Editing a minibinder against 4a-hydroxytetrahydrobiopterin dehydratase

Target, the dehydratase from Deinococcaceae or one domain of it: MTLTHQEIQDQLPSGWTGSVSGISRDFTFESYEAGVAFAVHLALMAQRANHHPDTLTIGWKTVRVTYTTHSEGGVTGRDIAAARKVNTVIP

Starting binder, 69 residues: SDEEAEAIRKGLEEMIENPVDKSEKEAARISKLLLEEAEKVPPELMREVLKILKVLFESLKRKREEKLQ

Co-folded model of the target and the binder:
Amino acid sequence: MTLTHQEIQDQLPSGWTGSVSGISRDFTFESYEAGVAFAVHLALMAQRANHHPDTLTIGWKTVRVTYTTHSEGGVTGRDIAAARKVNTVIP
Amino acid sequence: SDEEAEAIRKGLEEMIENPVDKSEKEAARISKLLLEEAEKVPPELMREVLKILKVLFESLKRKREEKLQ
């Protein structure tokens, strides 16, 4: 169920980086308000999908999102799918 | 409330269509997406998200007012 390093590199959506331990993307915004709104949106999506980011961090005009599948001990297709979904909320 | 959500929606749409700068346009677009997602969650959670959206919207309005002066 967990993906190999090569499978991850082959499937990572645009802007994401990572390895067998986890995948992440940093988003930057023109304002702090935009980052807060984005982070809360991702939290609501995660709740509906029942698959949550490992971390979701609001910084100054930035948001960092990480995924891994703790129950599997690594990155799975669910993490890749979640990353793709995140990319659709910011055009 | 439903009235408050609608007022926020209209304000965000105005900022998207007639932004004072690209920062406002971006924040308004992302906030509107959050509002749309909030409409899909249980009412108790939606009420809490609306409180957050109200704070964000008031902050955007304050910034807009400062730039128009």

The site centres on a target helix running from Glu33, past the nonpolar Ala37, Val40 and Leu44, to Arg48. The binder lays its second and third helices against it. All structures and outcomes here are computed rather than measured. Each variant is compared with the parent sequence, the best design so far, and edits always refer to the binder.

1. Assume p.Pro42Glu + p.Glu48Ala are introduced at a loop position and a third-helix position, neither in steady contact with the target. Does binding drop? Prediction: no, it rises, and both edits are kept. The new residues make no steady contact either, so contacts don't explain the gain, and neither edit can be credited alone.

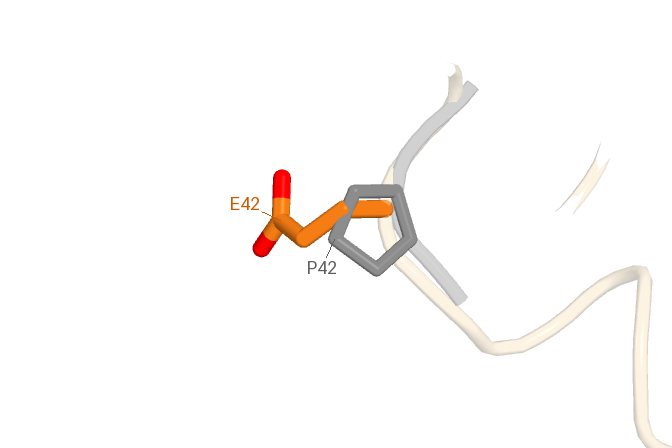
The p.Pro42Glu edit, with the old side chain gray and the new one orange; target residues, otherwise blue, are too distant to appear. The close-ups each come from a single predicted structure, whose polar contacts are dashed; some don't hold up in repeat predictions, and the text doesn't count them.

2. Binder Val49, in the third helix, rests against target Val40 and Leu44. What does p.Val49Ala do to affinity? Prediction: it raises it, and the edit carries forward. Alanine keeps only the Leu44 contact, while binder Leu45 gains one with target Gln47. A smaller side chain may let this end of the helix settle more snugly.

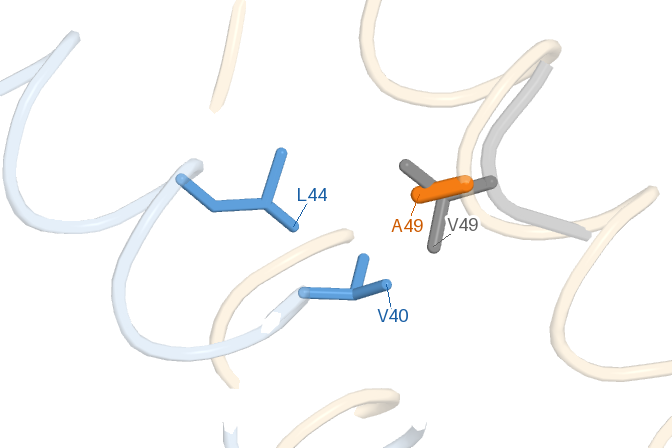
The p.Val49Ala edit beside target Val40 and Leu44.

3. Binder Ser59, further along that helix, touches and hydrogen-bonds to target Glu33. Verdict on p.Ser59Lys? Prediction: detrimental, so serine stays. Lysine forms a salt bridge with Glu33, but binder Leu60 loses its contact there. Binder Lys63 already pairs with that glutamate, so a second long, positive side chain may mostly add crowding.

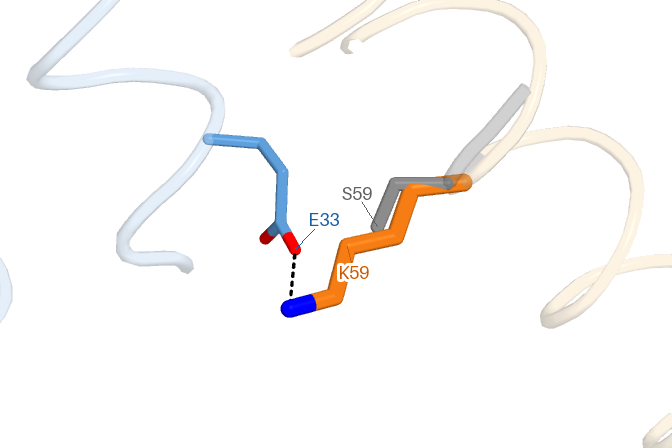
The p.Ser59Lys edit with target Glu33.

4. Binder Val41, in the loop, leans on target Arg48, and binder Lys63 forms a salt bridge with target Glu33. Does p.Val41Leu + p.Lys63Arg make a weaker binder? Prediction: yes, much weaker, and both are dropped. Arginine keeps the bridge and leucine adds a contact with target Leu44. However, binder Leu34 and Ala49 lose Leu44, and binder Leu45 loses target Gln47. The larger loop residue may displace its neighbours, though the pairing leaves the cause open.

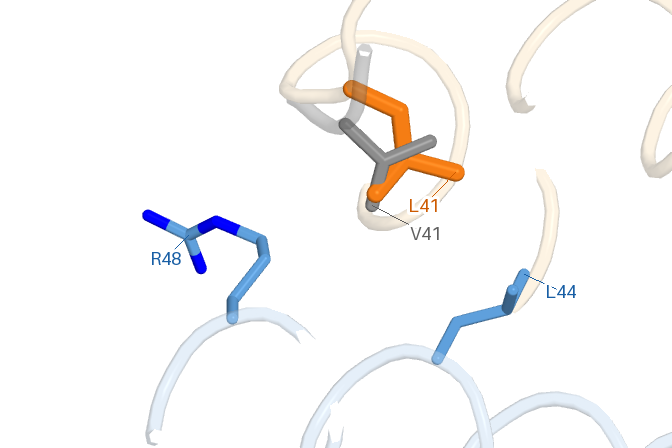
The p.Val41Leu edit near target Leu44 and Arg48.

5. Binder Leu33, in the second helix, grazes target His41 and Val89, while binder Ile52, in the third, sits against target Val40. How should p.Leu33Gln + p.Ile52Pro compare with the parent sequence? Prediction: binding is likely much impaired, so neither is kept. Glutamine hydrogen-bonds to the backbone of Val89, but proline makes no steady contact. Proline lacks the backbone hydrogen a helix relies on, making it a plausible culprit, although glutamine may contribute.

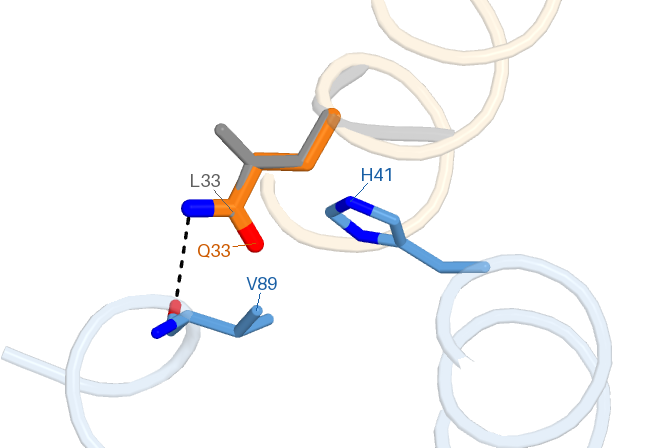
The p.Leu33Gln edit with target His41 and Val89.

6. Binder Glu26, in the second helix, lies against target Phe29, Glu30 and Ala34 and hydrogen-bonds to the backbone of Glu30. Assume p.Glu26Met is introduced. Does binding drop? Prediction: yes, sharply, and glutamate stays. Methionine retains only the Phe29 contact. Its sulfur is a poor hydrogen-bond acceptor, so it probably cannot hold the target loop as a carboxylate does.

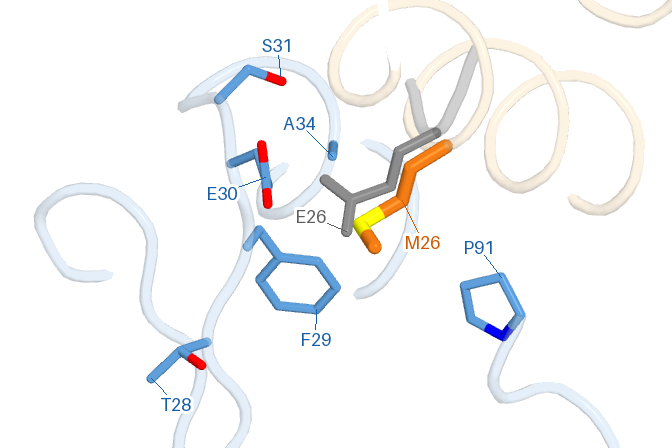
The p.Glu26Met edit among target residues including Phe29, Glu30 and Ala34.

7. Binder Leu45, early in the third helix, meets target Leu44 and Gln47. What does p.Leu45Glu do to affinity? Prediction: it reduces it, and the edit is discarded. Glutamate hydrogen-bonds to Gln47, but both it and binder Ala49 are out of contact with Leu44. One polar bond seems poor compensation for uncovering a hydrophobic side chain.

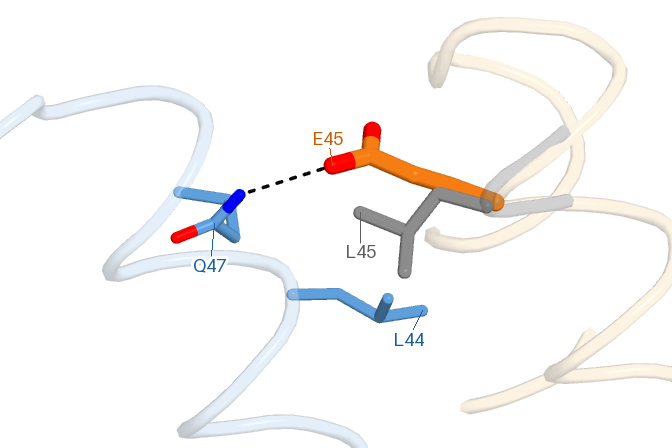
The p.Leu45Glu edit beside target Leu44 and Gln47.

8. Binder Glu37, in the second helix, contacts target His41, Leu44 and Met45 and forms a salt bridge with target Arg48. Verdict on p.Glu37Val? Prediction: highly detrimental, so the parent sequence stands. The modelled complex is too uncertain for new contacts to be read. Valine is short, uncharged and less comfortable in a helix, any of which could matter.

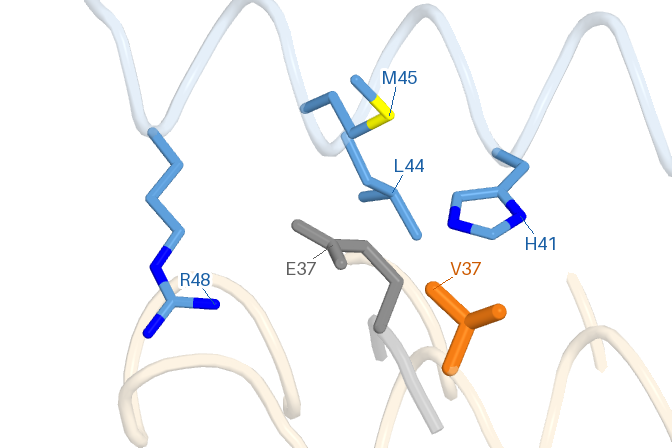
The p.Glu37Val edit with target His41, Leu44, Met45 and Arg48.

9. Binder Leu33 only brushes target His41 and Val89. Does p.Leu33His weaken binding? Prediction: yes, greatly, and leucine remains. Histidine brushes the same residues, so the contacts offer no explanation. Leucine's hydrophobicity or its preference for helices may matter here.

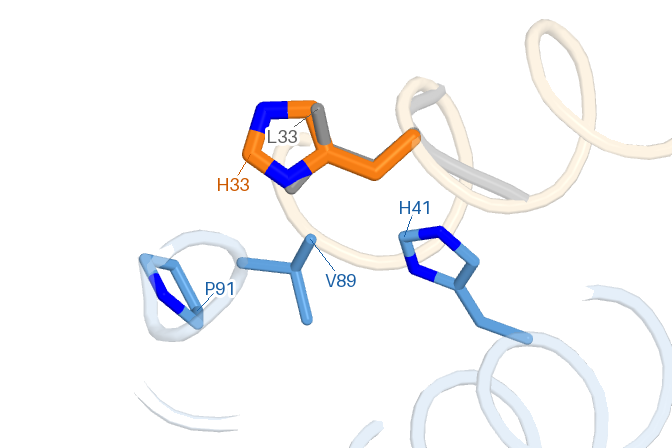
The p.Leu33His edit near target His41, Val89 and Pro91.

10. Binder Ser31, in the second helix, makes only glancing contact with target Ala37. What is expected of p.Ser31Asn relative to the parent sequence? Prediction: likely much poorer binding, so serine stays. Asparagine also skims Ala37, but binder Glu26 and Ala27 lose target Ala34, and binder Leu56 loses target Glu33. Losses on both helices suggest that the extra bulk shifts how the binder sits.

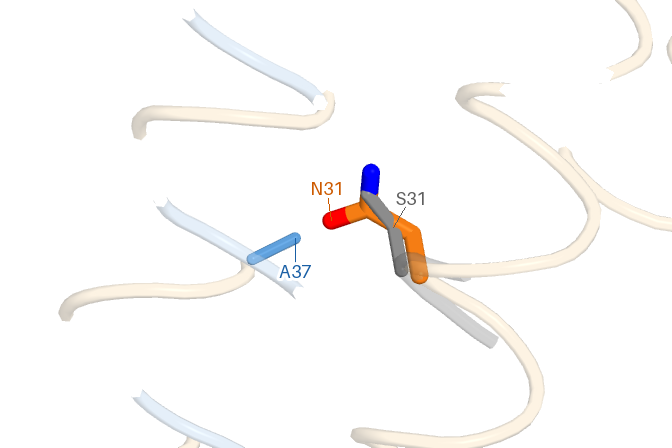
The p.Ser31Asn edit beside target Ala37.

11. Binder Ile30, in the second helix, nestles among target Phe29, Ala34, Ala37, Phe38 and Pro91. Assume p.Ile30Tyr is introduced. Does binding drop? Prediction: no, it rises, and tyrosine joins the parent sequence. It gives up the alanines but keeps both phenylalanines and the proline. An aromatic ring probably suits this cluster of rings, even with fewer partners.

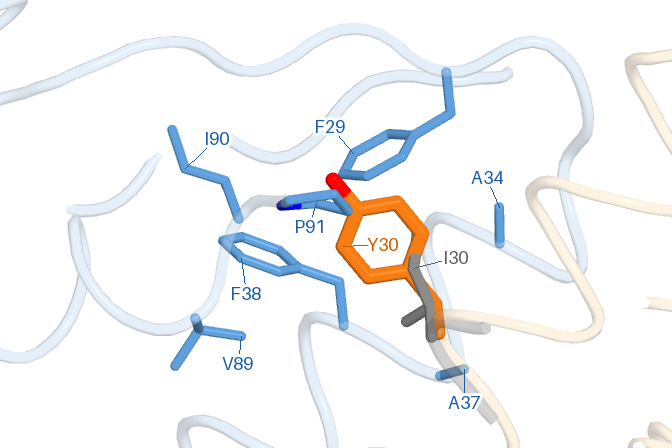
The p.Ile30Tyr edit among target residues including Phe29, Phe38 and Pro91.

12. Binder Lys40, at the end of the second helix, lies against target Arg48, bringing two positive charges together. What does p.Lys40Gln do to affinity? Prediction: it leaves it about the same, and lysine is retained. Glutamine keeps the contact without the charge, which suggests that the repulsion costs little, perhaps because water screens it.

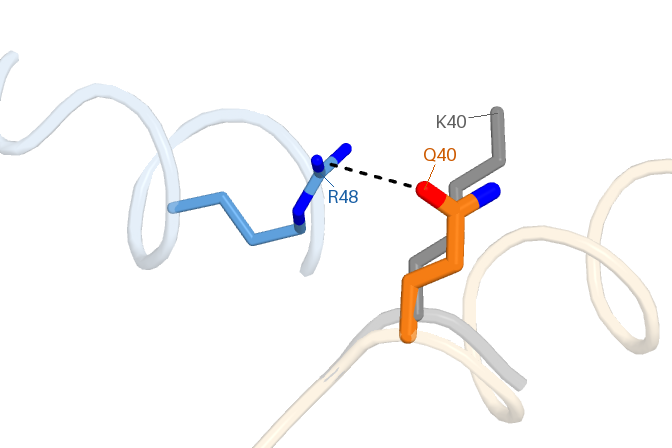
The p.Lys40Gln edit with target Arg48.

13. Binder Glu37 pairs with target Arg48 while touching target His41, Leu44 and Met45. Verdict on p.Glu37Tyr? Prediction: strongly detrimental, and it is dropped. Tyrosine touches all of these and hydrogen-bonds to Arg48, but the salt bridge is gone. Binder Ser23, Tyr30 and Leu33 gain contacts with target Glu30, Ala34 and Pro91 respectively, while binder Leu34 loses target Leu44 and binder Lys40 loses Arg48. Taken with valine, this suggests that the negative charge matters more than added packing.

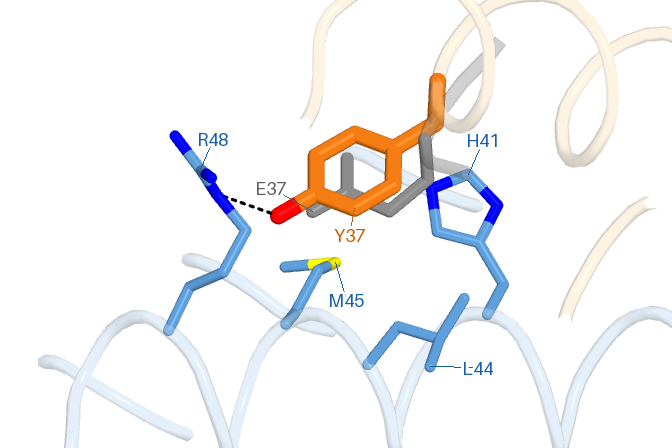
The p.Glu37Tyr edit with target His41, Leu44, Met45 and Arg48.

14. Binder Lys40 neighbours target Arg48, and binder Leu56, in the third helix, covers target Glu33, Val36 and Ala37. Does p.Lys40Asp + p.Leu56Ser make a weaker binder? Prediction: yes, far weaker, and neither carries forward. Aspartate gains a salt bridge with Arg48, but serine hardly reaches Glu33 and Val36. Lost hydrophobic packing may outweigh the new charge pair, though neither edit is tested alone.

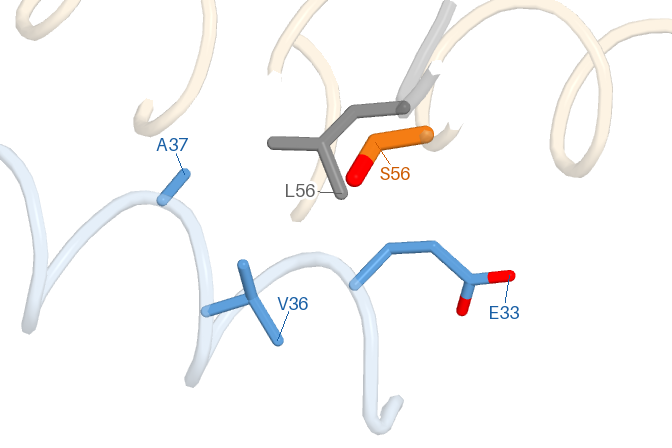
The p.Leu56Ser edit near target Glu33, Val36 and Ala37.

15. Binder Glu26 touches target Phe29, Glu30 and Ala34, with a hydrogen bond to the target backbone. How should p.Glu26His compare with the parent sequence? Prediction: binding is likely impaired, so glutamate stays. Histidine touches only Glu30, without that bond. Binder Ser23 now bonds to the Glu30 backbone, and binder Tyr30 and Leu33 gain target Ala34 and Pro91 respectively. As with methionine, glutamate's combination of packing and hydrogen bonding appears hard to replace.

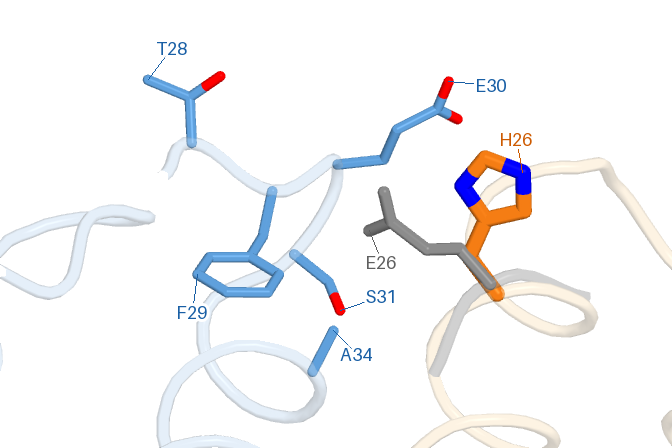
The p.Glu26His edit among target residues including Phe29, Glu30 and Ala34.

16. Binder Tyr30 sits against target Phe29, Phe38 and Pro91, and binder Leu33 grazes target His41 and Val89. Assume p.Tyr30Val + p.Leu33Thr are introduced. Does binding drop? Prediction: yes, it drops, and both are set aside. Valine contacts target Ala37 and Phe38, while threonine hydrogen-bonds with His41. Losing Phe29 and Pro91 may be the cost, but position 33 is also sensitive, so either edit could be responsible.

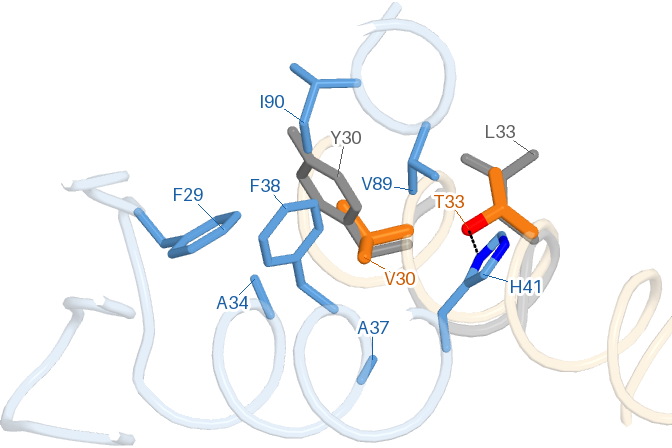
The p.Tyr30Val + p.Leu33Thr edits among target residues including Phe29, Ala37, Phe38 and His41.

17. Binder Lys63, late in the third helix, forms a salt bridge with target Glu33. Verdict on p.Lys63Gln? Prediction: roughly neutral, and the parent sequence stands. Glutamine hydrogen-bonds to Glu33 instead, so an uncharged donor seems to serve about as well.

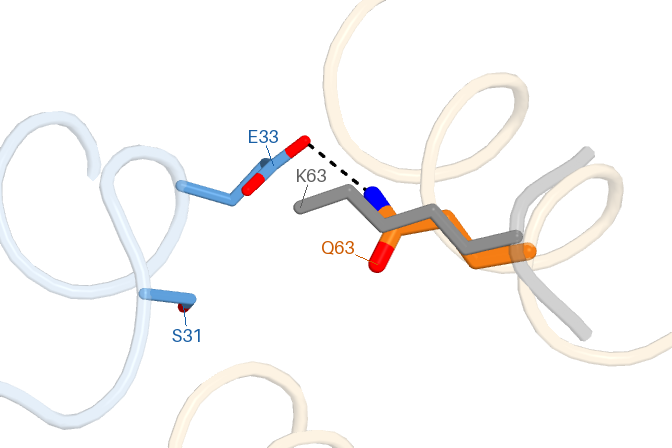
The p.Lys63Gln edit near target Ser31 and Glu33.

The best design is variant 11, which carries p.Ile30Tyr + p.Pro42Glu + p.Glu48Ala + p.Val49Ala. It is predicted to bind far better than the starting binder, and its interface is modelled with confidence.

Final binder: SDEEAEAIRKGLEEMIENPVDKSEKEAARYSKLLLEEAEKVEPELMRAALKILKVLFESLKRKREEKLQ

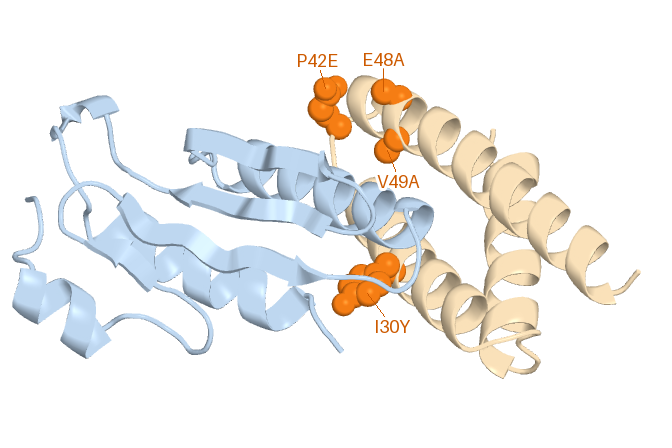
The final complex, with the target pale blue, the binder pale orange and the side chains that differ from the start as orange spheres.

So what does this target want? On the binder's second helix, the predictions favor an aromatic residue at 30, against target Phe29, Phe38 and Pro91, with a glutamate on either side: binder Glu26 for the backbone of target Glu30, and binder Glu37 for target Arg48. They also favor nonpolar cover along the target helix, supplied by binder Leu34, Leu45, Ile52 and Leu56, although only Leu45 is tested alone. Small side chains suit binder positions 31, 49 and 59, and leucine suits 33 despite its faint contact. Binder positions 40 and 63 accept lysine or glutamine, while Glu42 and Ala48 are favored as a pair, without steady target contact.

The predictions argue against replacing either interface glutamate, enlarging the small residues or making the nonpolar face polar, and probably against proline within a helix. A new hydrogen bond or salt bridge is not enough to recommend an edit, since several variants gain one while losing packing and are predicted to bind less well.